# Refining a minibinder against a Planctomycetota zinc-finger protein

A tyrosine on one of the target's helices, with a phenylalanine and a tryptophan close by, gives this binding site an aromatic face. The target is a transcription factor zinc-finger domain-containing protein from Planctomycetota, possibly a single domain of it.

Target sequence: MKGSPMKCPLCKKGNLRSQPAKGLPKRLMCDHCSGHWIRYFDYWKWLNLLENSFKEKPVEEGESLFVVDSLGAKFCPDCHCFMSRYKVGHGIKFHLDRCATCGGVWFDKNEWEILKSRNLHDEIHFIFSHAWQKEVHQKEMHEMYENRITKILGESDFSKVKKFKEWLSHNDSQNTVMAFLANIDE

Starting minibinder, 64 residues: QRRLSRRFRRMFARLMDAVENGRGDGDEVREEFARLIAEHPHFADFIDEPQDRLEALLRRRRAR

The predicted pose of the binder on its target:
């Protein structure tokens, strides 16, 4: 049977339907939750067609699109295998879901638009790399570390310490400064 | 900023088209991709997903 409906991997209530739009890769959009599915070959075909007219826009300030970053397990609409979740990072708080078997990518409602506003929608395969995920993880661990210190010191005092740390990192006398500081009782 | 170059995107899309349409043997495709990576050393750690996908497509074609 041709054209059997594909169920939405997120809401499981809607069907994925072709929704062509100028300037976008071929996609199947859920008629209930508005998430969409982009197949691997369709993404690269779209990207190749843009090469001569591609123009990056400045990052748009103040865009207020709401994103519900879904956390549940999702299965590939084409392959029915479990999809992996990838953190976007770098100030973007949601994940993308990708099928390791076919390379298709699931976007929750508005996620594509946010990526586009940050000029990342045409480079999503960097996001899926091990190096990208490692960088995001390392930044998160550093942020968690700083957050724990902030809870102890408060924001004002942490800011003072962080400024001093930054000054110290560029100071040739770092060891002398640290030795003086370690002798607090004087 | 880390960006895929227009050359990388164009050449990878051409390799994908060749594989999809049965042109070129698998070794020639792998060699051409290796040359493409060599031209972009600053992206080398960030292109493992395209490399994995190309290999998966070649395996599917051979397994036929």

All structures and binding outcomes here are computed predictions, with no measurements behind them.

Initially, the binder's first helix lies against target Tyr40, Phe41, Trp44 and Asn48, while its third helix reaches the target regions around Arg98 and Ser129. Every mutation is made in the binder, on the best design so far.

## Design 1: Arg53→Asn

Arg53, in the third helix, rests against target Tyr40 and Cys102 and hydrogen bonds to the backbone of Ala100 and Thr101, close to the like charge of target Arg98. The predicted binding outlook for asparagine is strongly negative. No reliable complex emerges, perhaps because the shorter side chain cannot reach these partners.

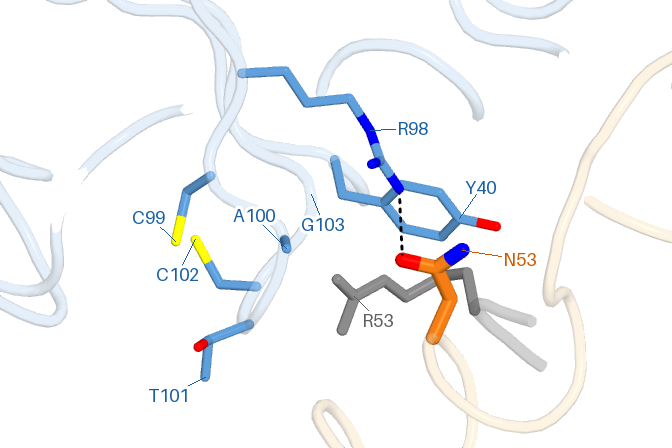
Arg53→Asn near target Tyr40, Arg98 and Cys102, with the old side chain gray, the new one orange and target residues blue. Dashes in these pictures mark polar contacts in a single prediction; the description keeps to bonds found in a majority of the models.

## Design 2: Arg10→Gln/Asp48→Tyr

Arg10, in the first helix, only grazes target Asn48 and Glu51. Asp48, in the third, contacts target Ser129 and hydrogen bonds to the His130 backbone. The pair makes for a much worse predicted binder, with no dependable placement. Replacing a small hydrogen bond acceptor with a bulky ring may be responsible, but neither mutation is tested alone.

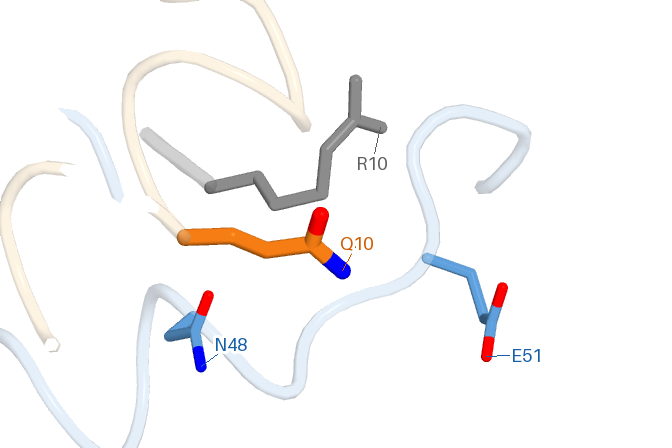
Arg10→Gln beside target Asn48 and Glu51.

## Design 3: Arg3→Ala/Phe46→Ile

Both positions lie in loops. Arg3 forms a salt bridge with target Glu123 and a hydrogen bond to the Asn119 backbone, while Phe46 leans on target Ala131, Trp132 and Glu135. Predicted binding decreases, and the bound arrangement becomes uncertain. Losing the charge pair, the aromatic packing or both could explain this.

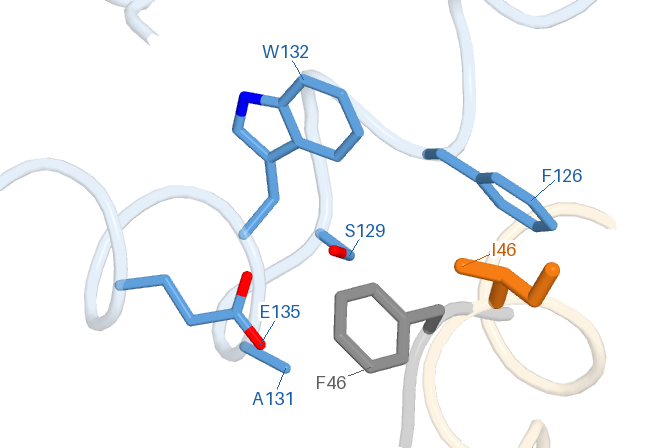
Phe46→Ile, overlaid on the earlier pose, near target Phe126, Ala131 and Trp132.

## Design 4: Met16→Ala

Met16 extends from the first helix onto target Tyr40 and Phe41. The alanine variant is predicted to bind far less tightly than the starting design. It finds no convincing position, which suggests that a methyl group cannot cover these rings as methionine does.

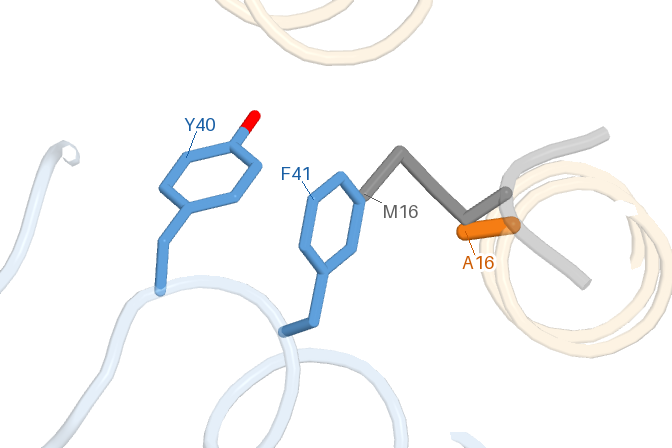
Met16→Ala facing target Tyr40 and Phe41.

## Design 5: Leu4→Thr/Phe43→Met

Of these loop residues, Leu4 touches target Phe126 and Phe43 has no consistent partner. The pair is predicted to strongly favor complex formation, and both mutations are carried forward.

Thr4 hydrogen bonds to target Glu123 and contacts Phe126 and Trp132, while binder Met43 also reaches Phe126. Elsewhere, binder Arg6 settles against target Phe54, and binder Arg10 hydrogen bonds to the backbone of target Leu50 and Glu51. A hydroxyl plausibly suits the acidic neighbor, and a flexible thioether the aromatic ring, although their contributions cannot be separated.

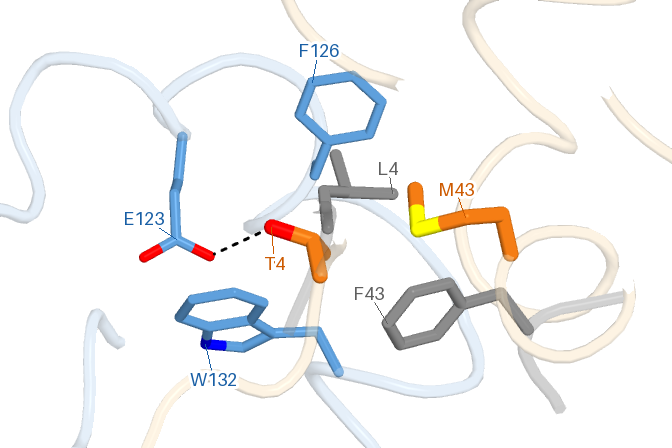
Leu4→Thr/Phe43→Met near target Glu123, Phe126 and Trp132, with the old binder overlaid on the new pose.

## Design 6: Leu54→Asp

Leu54, in the third helix, makes no lasting contact with the target. In prediction, the aspartate variant performs far worse than the best design so far and has no well-defined complex. Direct contacts do not explain this; a charge in place of leucine may destabilize the binder's own fold.

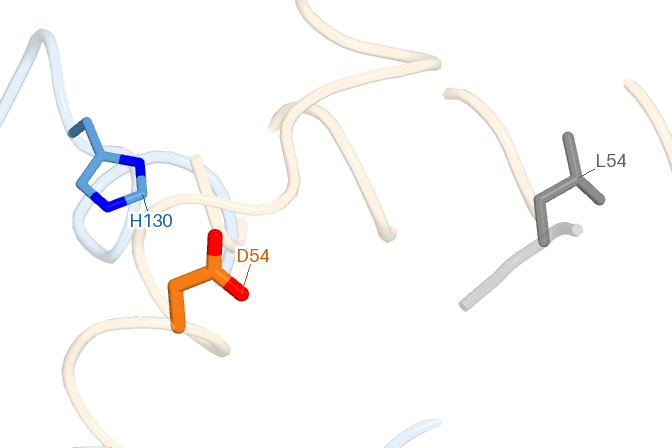
Leu54→Asp, overlaid on the earlier pose, with target His130.

## Design 7: Arg6→Tyr/Arg53→Tyr

Arg6, in the first helix, rests on target Phe54, while Arg53 spans target Tyr40 and the Ala100 to Cys102 loop. The computed binding outlook is strongly negative, and the binder cannot be placed with confidence. Rigid rings may fit poorly where flexible chains lay, though either mutation could be the cause.

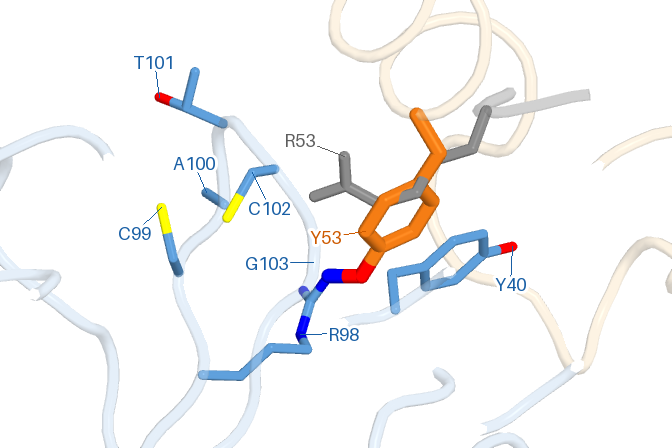
Arg53→Tyr among target Tyr40, Arg98 and Cys102.

## Design 8: Gln1→Asn

Gln1, at the binder's amino terminus, only brushes target His90. Asparagine makes for an essentially unchanged predicted binder and is not retained. It skims target His90 and Lys139, consistent with a peripheral position that contributes little.

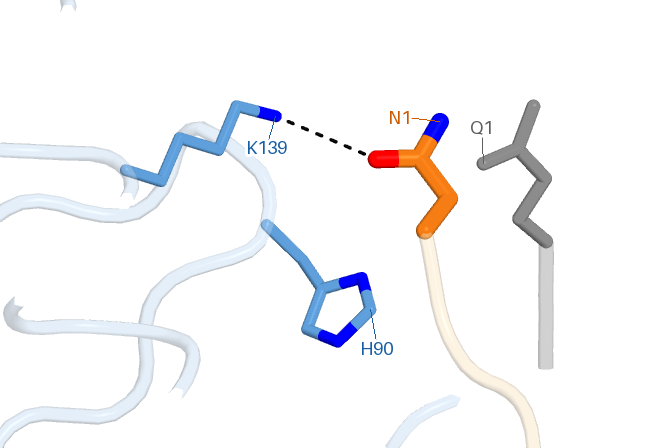
Gln1→Asn near target His90 and Lys139, with the old binder overlaid on the new pose.

## Design 9: Arg53→Ile

Arg53 still contacts target Tyr40 and Cys102 and bonds to the Ala100 and Thr101 backbone. With isoleucine, predicted binding falls sharply.

Ile53 touches target Tyr40, Cys102 and Gly103, but the backbone hydrogen bonds disappear and the binder shifts. Its Arg3 and Phe46 gain contact with target Phe126, while its Thr4, Arg6 and Phe8 lose interactions with target Glu123, Phe54 and Phe126, respectively. A short, branched chain may fit here only at a cost elsewhere.

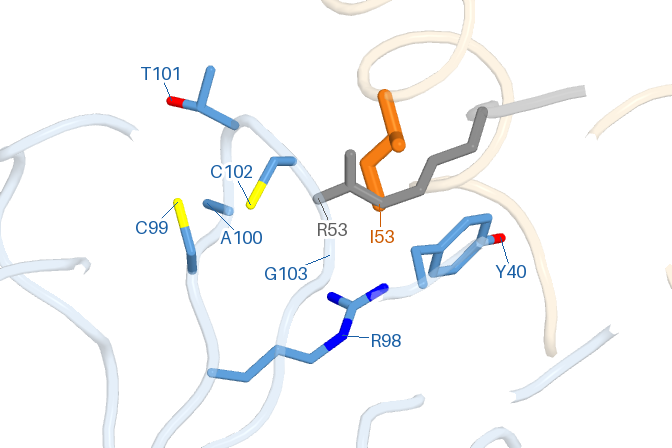
Arg53→Ile beside target Tyr40, Cys102 and Gly103.

## Design 10: Phe8→Ala/Met16→Tyr

In the first helix, Phe8 meets target Phe126, and Met16 lies across target Tyr40, Phe41 and Trp44. This variant is expected to bind far less tightly than the best design so far. No trustworthy arrangement appears. Alanine may leave a gap, tyrosine may crowd the aromatic face, or both.

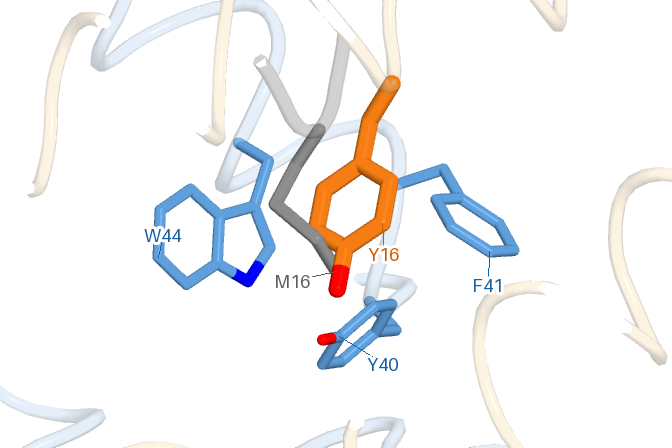
Met16→Tyr against target Tyr40, Phe41 and Trp44.

## Design 11: Arg53→Met

Arg53 lies on target Tyr40 and Cys102 and hydrogen bonds to the target loop, but holds a positive charge near target Arg98. Methionine is predicted to favor complex formation, and it is carried forward.

Met53 nestles against target Tyr40, Arg98, Cys102 and Gly103. The binder shifts: its Thr4 gains a hydrogen bond to target His125, its Arg9 gains one to the target Leu47 backbone, and its Phe8 meets target Trp44. Thr4 and Phe8 leave target Phe126, and binder Arg6 leaves target Phe54.

Asparagine and isoleucine also remove the charge, so relieving repulsion is not enough. Methionine probably succeeds because it also preserves much of arginine's slender, flexible reach.

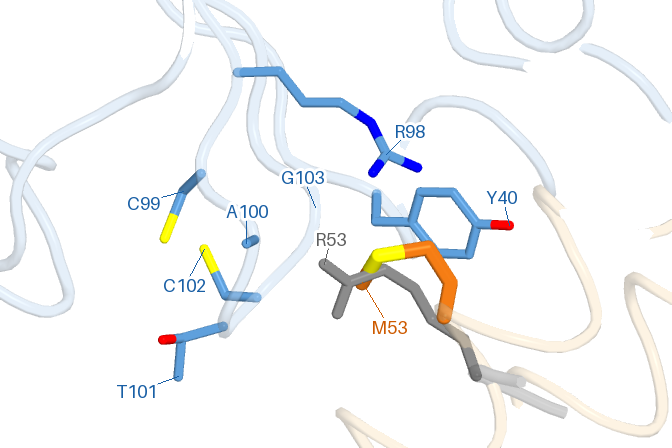
Arg53→Met among target Tyr40, Arg98, Cys102 and Gly103.

## Design 12: Arg6→Pro

Arg6 now rests against target Asn52. The proline variant is modelled to perform far worse than the best design so far. Pro6 scarcely reaches Asn52, and although binder Ala56 gains contact with target Thr101, binder Asp48 and Glu49 lose hydrogen bonds to the target's His130 backbone and Tyr40, respectively. Proline's constrained backbone may alter the first helix and, through it, the seating of the third.

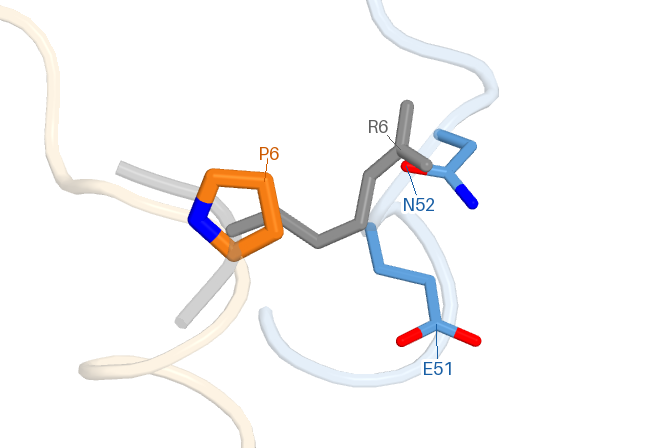
Arg6→Pro beside target Glu51 and Asn52.

## Design 13: Ala13→Ile

Ala13, in the first helix, sits against target Asn48. With isoleucine, computed binding decreases. Ile13 keeps that contact and, along with binder Arg9, reaches target Trp44, while binder Arg60 bonds to the target Thr101 backbone. However, binder Glu49, Met53 and Leu57 lose contact with target Ser129, Gly103 and Tyr40, respectively. The added bulk may disturb the fit of the third helix.

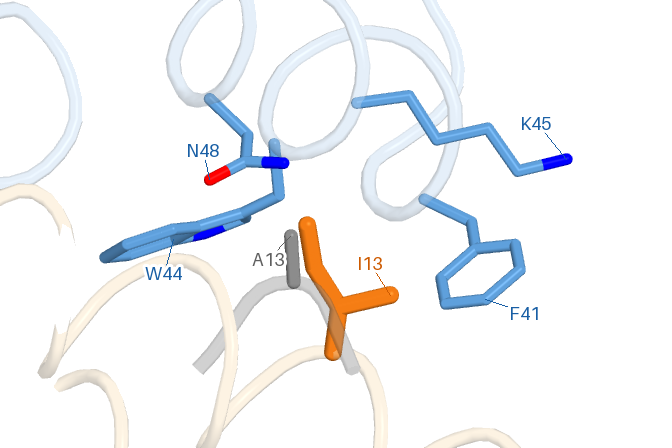
Ala13→Ile near target Phe41, Trp44 and Asn48.

## Design 14: Pro50→Ala

Pro50, in the third helix, makes only glancing contact with target Tyr40. Alanine makes for a much worse predicted binder. Its own contact is equally faint, and binder Leu54 gains target Phe41, but binder Phe12, Phe46 and Asp48 lose their packing against target Tyr40, Ala131 and Ser129, respectively. Proline probably helps set a backbone shape that positions other residues.

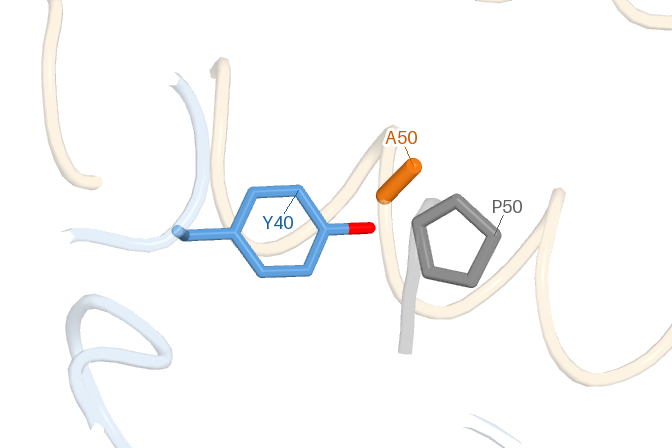
Pro50→Ala beside target Tyr40, with the old binder overlaid on the new pose.

## Design 15: Glu49→Thr

Glu49, in the third helix, forms a salt bridge with target Arg98, hydrogen bonds to Tyr40, and contacts His125, Phe128 and Ser129. Threonine brings a large decrease in predicted binding. It hardly reaches Arg98, and although binder Met53 gains target Thr101, binder Thr4, Phe46 and Asp48 lose interactions. The site appears to need glutamate's length, its charge or both.

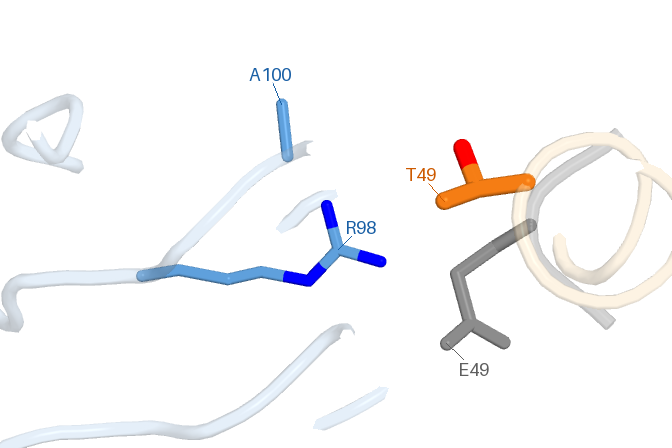
Glu49→Thr near target Arg98 and Ala100, with the old binder overlaid on the new pose.

## Design 16: Arg9→Ala/Asp48→Glu

Arg9, in the first helix, touches target Leu47 and bonds to its backbone. Asp48 contacts target Ser129 and hydrogen bonds to both the backbone and side chain of His130. The variant is predicted to bind far less tightly than the best design so far.

The binder moves, bringing Ala9 to target Phe126 and leaving Glu48 against target His130 without hydrogen bonds. Binder Thr4 and Glu49 also lose hydrogen bonds. Removing arginine's anchor or lengthening the acid could each upset this polar network.

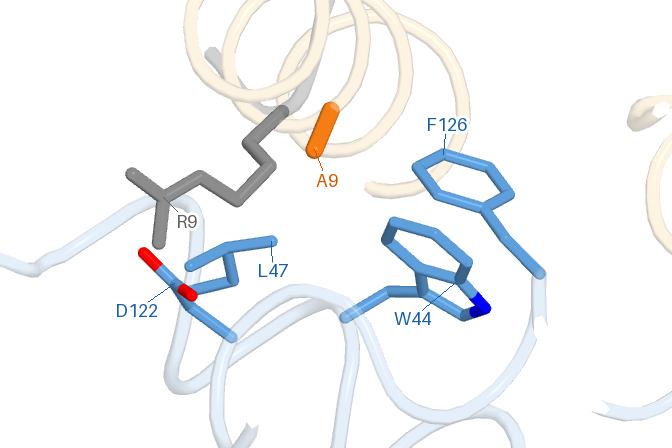
Arg9→Ala with target Trp44, Leu47, Asp122 and Phe126.

## What the target wants from a binder

The best design overall is Design 11, carrying Leu4→Thr/Phe43→Met/Arg53→Met. It is predicted to bind far better than the starting design, with a confidently modelled interface.

Final sequence: QRRTSRRFRRMFARLMDAVENGRGDGDEVREEFARLIAEHPHMADFIDEPQDMLEALLRRRRAR

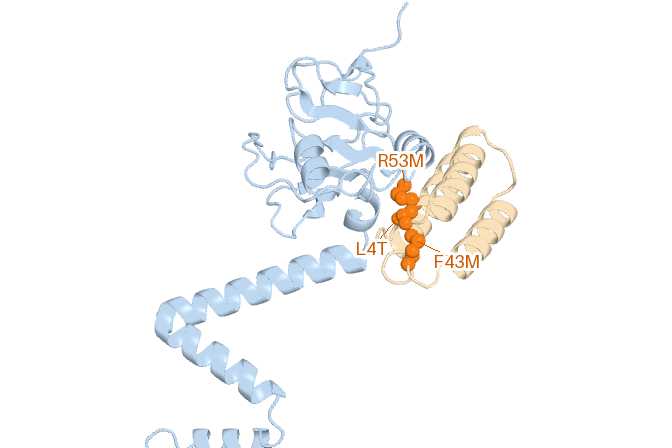
The final complex, with the target pale blue, the binder pale orange and the mutated side chains Thr4, Met43 and Met53 as orange spheres.

The predictions favor hydrophobic cover for two aromatic patches. Binder Phe8, Phe12, Met16, Val19 and Leu57 cover target Tyr40, Phe41 and Trp44, while binder Met43 and Phe46 meet the patch around target Phe126 and Trp132. Binder position 53 does best with a long, unbranched, neutral side chain.

They also favor polar groups of suitable reach: binder Glu49 for target Arg98 and Tyr40, binder Asp48 for target His130, binder Thr4 for target Glu123 and His125, and binder Arg9 for the target Leu47 backbone. Of these, only Glu49 is tested alone.

In the binder, the predictions argue against shortening Met16 or Glu49, placing a short or branched residue at position 53, adding bulk at Ala13, or introducing proline at position 6. They also favor keeping Pro50 and Leu54, which make little contact with the target but probably maintain the shape that presents the interface.